# A nanobody against aspartate 1-decarboxylase

The nanobody in these models covered a patch of strands and loops on aspartate 1-decarboxylase from Planctomycetota. The patch combined a small, largely nonpolar strand surface with two loops rich in charged residues.

Target sequence: MHITVLQGKIHHAVVTAKDLGYHGSLTVDEDLLEQAGLLVGQQIQVYNGNNGARFETYLIRGRRGSGEMQVNGPASRLVEVGDTIVVAAFAQMTPDEAKRFTPKVVICDRDNRVLETIVY

Starting nanobody: QVQLVESGGGLVQAGGSLRLSCAASGFTISSHIMWWYRQAPGKEREWVAAIGRSSNGGWYADSVKGRFTISRDNAKNTVYLQMNSLKPEDTAVYYCNVKRRSEGEPDYNYWGQGTQVTVSA

Folding the sequences together gives this model.
Amino acid sequence: MHITVLQGKIHHAVVTAKDLGYHGSLTVDEDLLEQAGLLVGQQIQVYNGNNGARFETYLIRGRRGSGEMQVNGPASRLVEVGDTIVVAAFAQMTPDEAKRFTPKVVICDRDNRVLETIVY
Amino acid sequence: QVQLVESGGGLVQAGGSLRLSCAASGFTISSHIMWWYRQAPGKEREWVAAIGRSSNGGWYADSVKGRFTISRDNAKNTVYLQMNSLKPEDTAVYYCNVKRRSEGEPDYNYWGQGTQVTVSA
């Protein structure tokens, strides 16, 4: 039996741009992806702290060190630039694997740098 | 004390160009995402452009893509907005912005006083 558990999370990220005309995705600063343990192509959920919207998309590489957090495609209608969002990734694992697993949670400052890392 | 001072606004004919400047003091812009917003009479303030901490490219609202270019000069601690092919709908007060977290305080927006851009038909 497999269950879905939190694998990693970026908290308090700031949306830096949106592009309705581009393919649905979330473009994230490559440094931030690495620090959060998230992968290009990984499916993630986004929660908008300003308006309560939630959507699913996948990660693409953003400009390293830039603070990039760009919402692409139709999901761009669910955010405004400057909004604070949560990016959450989930994994499938057995309950025994889940008991041993520690998700990586990072909290951003207003420039999308990692301010701190939380261990659950 | 964080301060942002916009300049370079004015009256221009449609199709013309202006370059706005935002002189920053009280912090170094090189470590921050810098933002331009605008507000037309009777409308809400809207985002125009942003430039990342790495300064080689910016992000733009759809209404200005291809016409506006954001840039920075870290040595002068100044952000610019080059506005080309101006349209009457670009008429607004333009504001520079930085978003900062103060130690022990809520997240904080700093705004300049704005510079007026008026585009006549």

Nothing was measured in the lab: both the structures and the effect of each mutation came from computational prediction. Residues are numbered sequentially along each chain, without an antibody numbering scheme. Each variant was made from and compared with the reference, meaning the best design up to that point.

## 1. Lysine in place of Arg101

The binder's Arg101, in CDR3, lay against target Arg110 and Leu115. With lysine, predicted affinity was far lower, and no reliable binding arrangement emerged. The charge was unchanged, so arginine's flat guanidinium group or longer reach probably mattered.

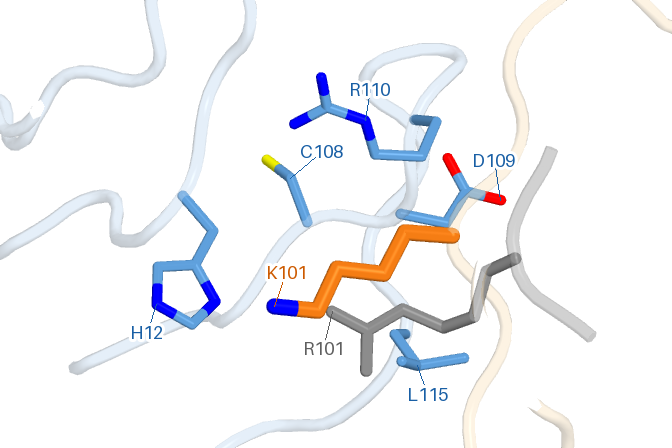
Lysine in place of binder Arg101, overlaid on the earlier pose near target Arg110 and Leu115, with the old side chain gray, the new one orange and target residues blue. Throughout, dashed lines are the polar contacts of just the one model drawn; the discussion ignores those that don't recur across predictions.

## 2. Phenylalanine in place of Arg100

Arg100, also in CDR3, only grazed target Arg110. Predicted affinity rose, and this variant became the reference. Phenylalanine made just as little contact, but binder Arg101 now reached target Asp109, and binder Glu103 sat near the like-charged target Glu116. The ring may have helped indirectly by shaping the loop.

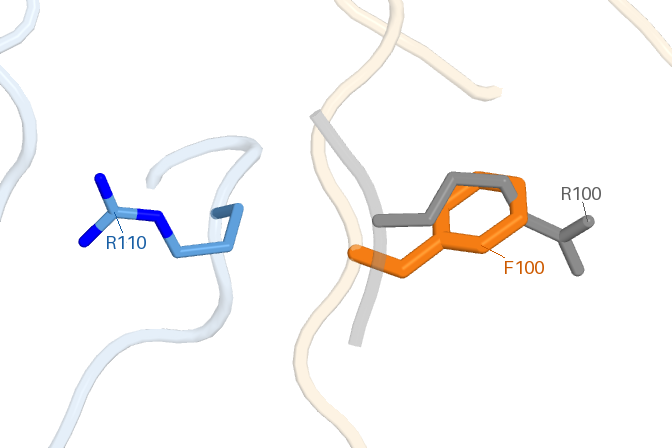
Phenylalanine in place of binder Arg100, with target Arg110.

## 3. Proline in place of Arg53

In CDR2, Arg53 formed a salt bridge with target Asp29, hydrogen-bonded to the backbone of target Gly65, Ser66 and Asp111, and lay against target Arg113. The mutation left predicted affinity far lower, with no dependable model of the complex. Proline has neither a charge nor a backbone NH, so it probably dismantled this link between the two target loops.

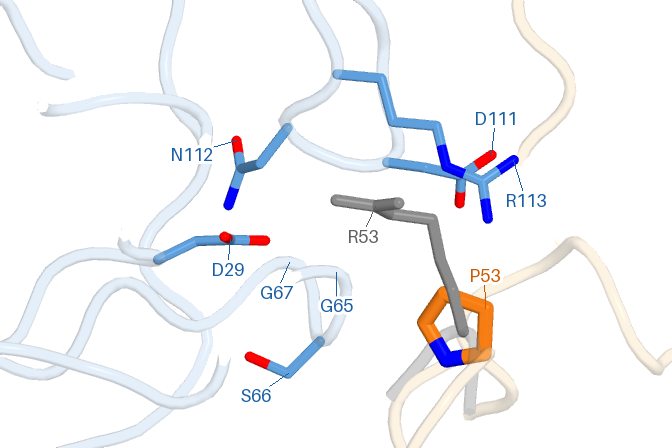
Proline in place of binder Arg53, with target Asp29, Gly65, Ser66, Asp111 and Arg113.

## 4. Alanine in place of Gly52

Gly52 of CDR2 made only glancing contact with target Ser66. Alanine gave higher predicted affinity and was carried forward. It packed against Ser66, suggesting that the added methyl group filled a small gap.

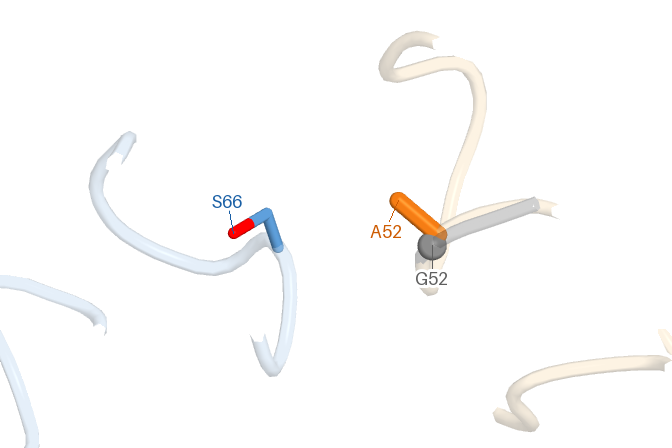
Alanine in place of binder Gly52, with target Ser66.

## 5. Arginine in place of Lys99

Lys99 of CDR3 rested against target Arg110. Predicted affinity was lower with arginine, so lysine stayed. The new side chain still touched Arg110 but brought its positive charge close, and binder Asp107 lost its packing there. Repulsion and crowding may have outweighed a new hydrogen bond from binder Arg101 to the backbone of target Cys108.

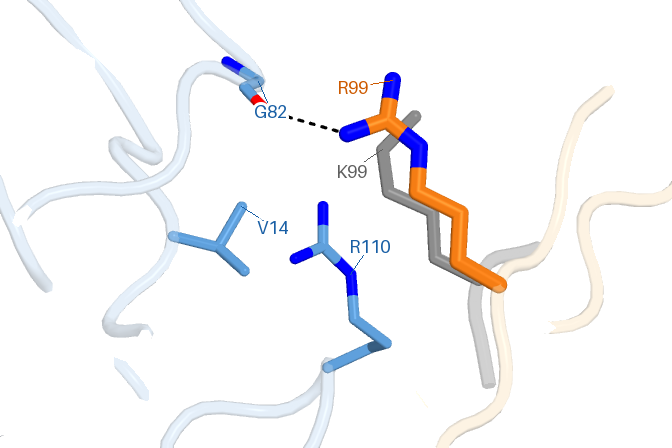
Arginine in place of binder Lys99, with target Val14, Gly82 and Arg110.

## 6. Asparagine in place of His32

In CDR1, His32 packed against target Asp111 and hydrogen-bonded to it. This variant had far lower predicted affinity and could not be placed with confidence. Asparagine can also donate hydrogen bonds, but it probably lacked the reach and flat surface of the ring.

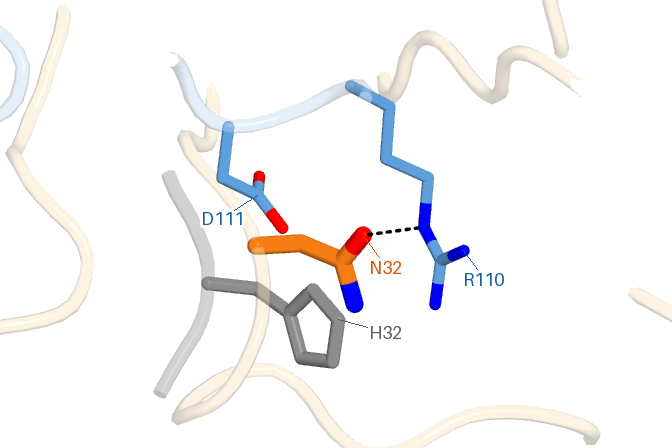
Asparagine in place of binder His32, with target Arg110 and Asp111.

## 7. Glutamine in place of Glu103

Glu103 of CDR3 touched target Leu115 and Glu116, putting two negative charges close together. Predicted affinity was essentially unchanged, and the reference was kept. Glutamine retained the Leu115 contact and hydrogen-bonded to Glu116. The contacts do not explain why this apparently better pairing brought no gain.

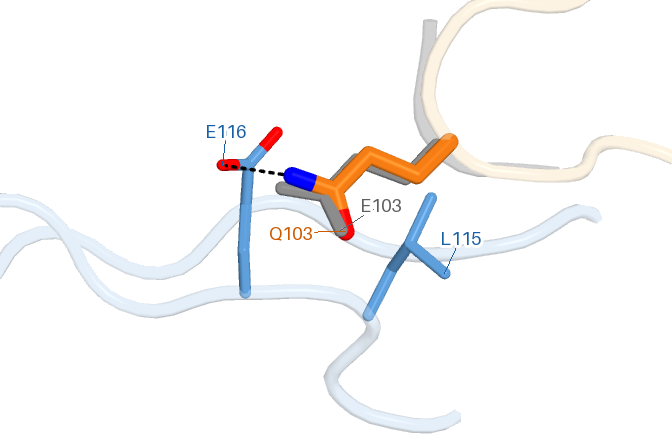
Glutamine in place of binder Glu103, with target Leu115 and Glu116.

## 8. Tryptophan in place of Lys99

The reference still had Lys99 lying against target Arg110. Tryptophan sent predicted affinity far lower and yielded no trustworthy complex. Together with the arginine result, this suggested little room for anything bulkier than lysine.

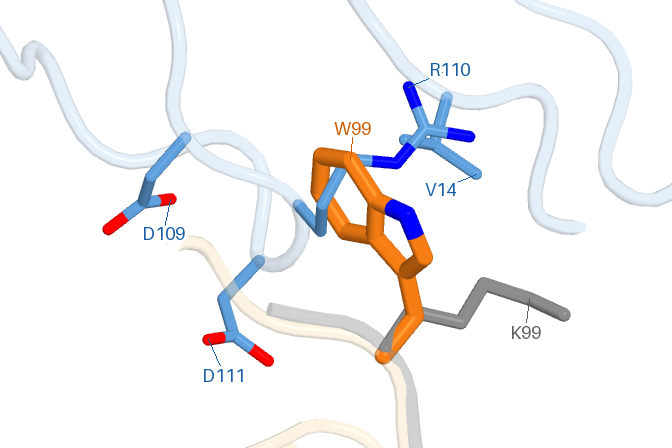
Tryptophan in place of binder Lys99, overlaid on the earlier pose near target Val14, Arg110 and Asp111.

## 9. Aspartate in place of Phe100

The binder's Phe100 scarcely touched target Arg110. Predicted affinity fell steeply, and the binding arrangement became uncertain. Direct contacts do not account for this, though a short, charged side chain may have supported CDR3 poorly.

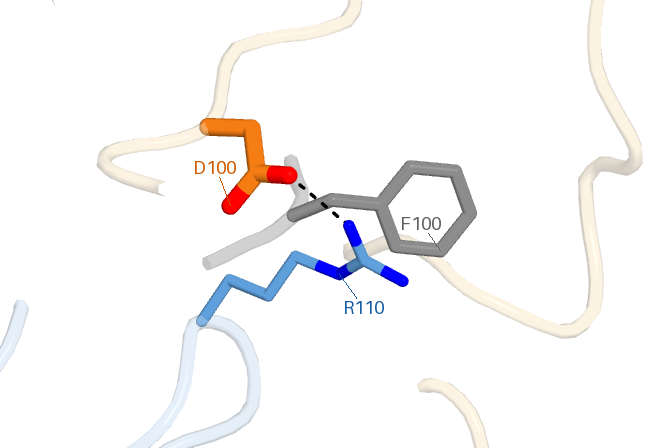
Aspartate in place of binder Phe100, with target Arg110.

## 10. Asparagine in place of Asp107

Asp107 of CDR3 packed against target Arg110 and formed a salt bridge with it. The result was far lower predicted affinity, without a reliable placement. Since asparagine is nearly the same shape, the lost charge was the likely cause, particularly with binder Lys99 and Arg101 also beside that arginine.

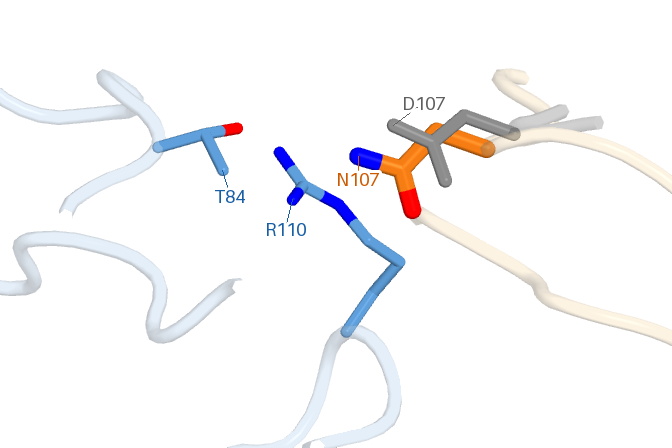
Asparagine in place of binder Asp107, overlaid on the earlier pose near target Thr84 and Arg110.

## 11. Threonine in place of Asn56

Asn56, in CDR2, brushed target Arg63, Arg64 and Ser66. Threonine lowered predicted affinity and was not kept. Its backbone hydrogen-bonded to Arg63, so the contacts offer no clear reason for the loss. A branched side chain may have suited the loop's turn less well.

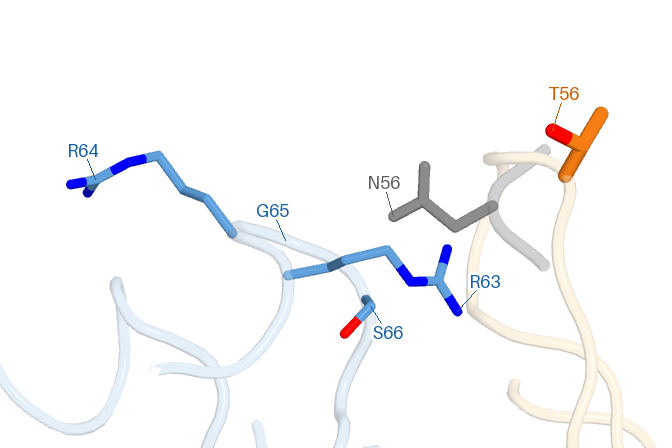
Threonine in place of binder Asn56, with target Arg63, Arg64, Gly65 and Ser66.

## 12. Serine in place of Trp59

Trp59 of CDR2 covered target Thr16, Ala17 and Glu68, and hydrogen-bonded to Glu68. Predicted affinity was much lower for this variant. The nanobody adopted a different pose, in which serine hydrogen-bonded to target Asp109 instead. The large indole ring had probably helped fix the original orientation.

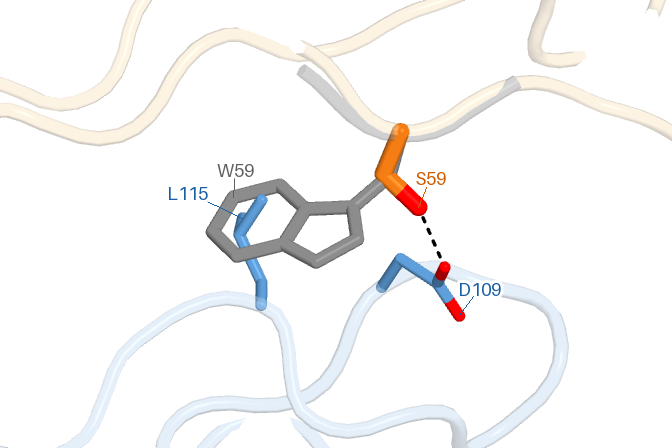
Serine in place of binder Trp59, with the old binder overlaid on the new pose near target Asp109 and Leu115.

## 13. Tyrosine in place of Arg101

In the reference, Arg101 now touched target His12, Asp109, Arg110 and Leu115. With tyrosine came a large drop in predicted affinity and no convincing complex. Neither a ring nor lysine's charge had sufficed, which suggested that the site needed arginine's combination of length, flatness and charge.

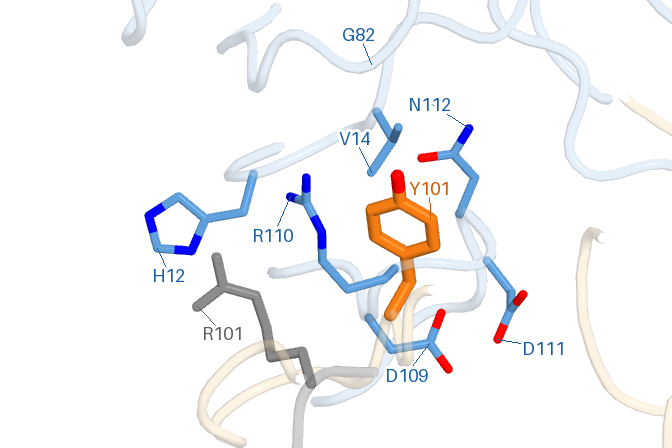
Tyrosine in place of binder Arg101, overlaid on the earlier pose near target His12, Asp109 and Arg110.

## 14. Threonine in place of Trp35

Trp35 of CDR1 lay across target Val14, Thr16, Val81 and Gly82. Predicted affinity ended up far lower, and the model found no secure fit. Threonine was probably too small to cover this largely nonpolar surface.

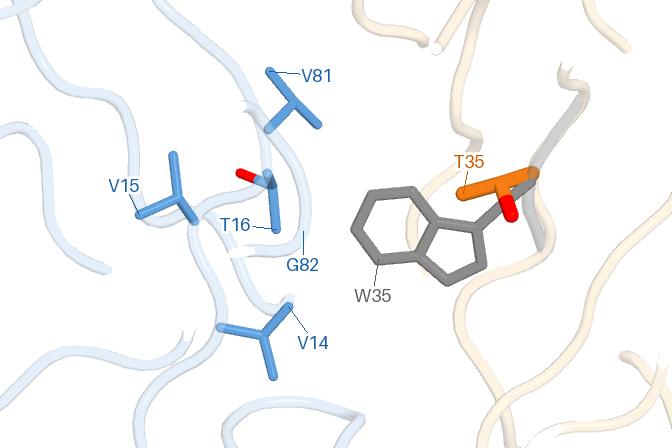
Threonine in place of binder Trp35, overlaid on the earlier pose near target Val14, Thr16, Val81 and Gly82.

## 15. Asparagine in place of Phe100

Phe100 remained in only marginal contact with target Arg110. Asparagine gave far lower predicted affinity and an unreliable placement. Because it is neutral, charge alone was unlikely to explain the aspartate result. The loop seemed to need a large side chain with substantial nonpolar surface, which phenylalanine and, less effectively, arginine supplied.

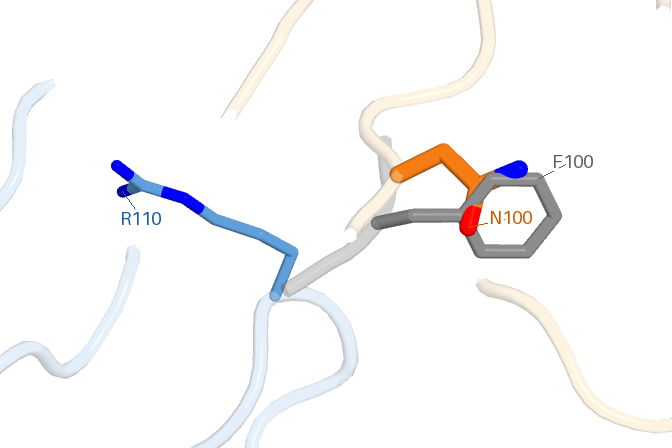
Asparagine in place of binder Phe100, with target Arg110.

## 16. Histidine in place of Trp59

Trp59 spanned target Thr16, Ala17 and Glu68, hydrogen-bonding to the last. The mutation made predicted affinity much lower. Histidine kept only the Ala17 contact, and binder Ile33 lost touch with target Gly67. A single ring was apparently too short to both cover the strand and reach Glu68.

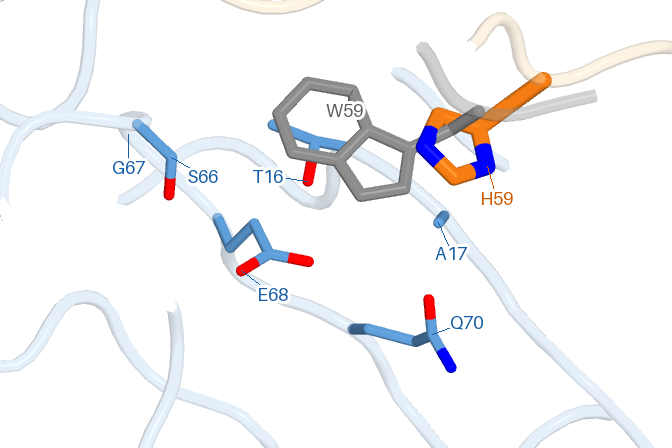
Histidine in place of binder Trp59, with target Thr16, Ala17, Gly67 and Glu68.

## 17. Aspartate in place of Ser54

In the reference, Ser54 of CDR2 had no consistent contact with the target. Predicted affinity was higher with aspartate, making this the new reference. Asp54 formed a salt bridge with target Arg63 and packed against target Gly65 and Ser66. Binder Arg53 also settled against Gly65, although binder Ile33 lost contact with target Gly67. Pairing with the loop's positive charge probably drove the gain.

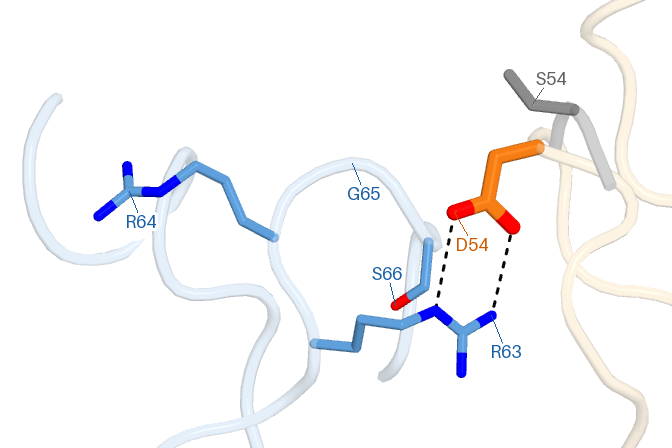
Aspartate in place of binder Ser54, with target Arg63, Gly65 and Ser66.

## 18. Tryptophan in place of Lys99

This mutation was repeated on the reference carrying Asp54, where Lys99 still lay against target Arg110. Predicted affinity was again far lower, with no dependable complex. The added salt bridge in CDR2 apparently could not offset the likely crowding at CDR3.

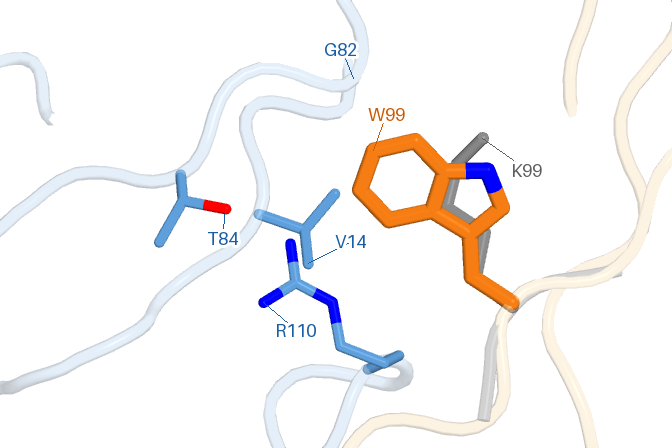
Tryptophan in place of binder Lys99, overlaid on the earlier pose near target Val14, Gly82 and Arg110.

## The best design

Variant 17 was the best overall, combining phenylalanine in place of Arg100, alanine in place of Gly52 and aspartate in place of Ser54. Its predicted affinity was far higher than that of the starting nanobody, and its interface was modelled with confidence.

Final sequence: QVQLVESGGGLVQAGGSLRLSCAASGFTISSHIMWWYRQAPGKEREWVAAIARDSNGGWYADSVKGRFTISRDNAKNTVYLQMNSLKPEDTAVYYCNVKFRSEGEPDYNYWGQGTQVTVSA

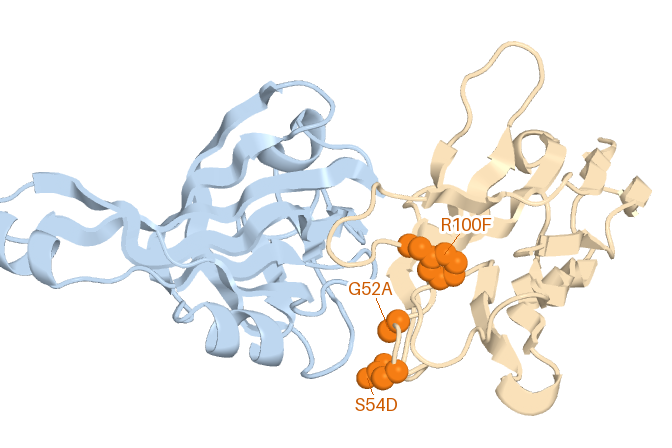
The final complex, with the target pale blue, the binder pale orange and the side chains that differ from the start as orange spheres.

## What the predictions favored

On the target's strands, the predictions favored large aromatic side chains: binder Trp35 over Val14, Thr16, Val81 and Gly82, and binder Trp59 over Thr16, Ala17 and Glu68. Along the target's Arg63–Gly67 loop, they favored alanine at binder position 52 against Ser66, aspartate at 54 opposite Arg63, and arginine at 53, which also reached target Asp29 and Asp111.

The target's other loop was best served by binder His32 bonding to Asp111 and by binder Lys99, Arg101 and the negatively charged Asp107 gathered around Arg110. In the final model, the last two also hydrogen-bonded to target His12. Phenylalanine was preferred at binder position 100 despite making little contact.

The binder changes to avoid, by these predictions, were shrinking either tryptophan, enlarging Lys99, neutralizing Asp107, and placing proline at 53, threonine at 56 or a short polar residue at 100. Even conservative replacements of His32 and Arg101 were costly, and only position 103 accepted a mutation with no appreciable effect.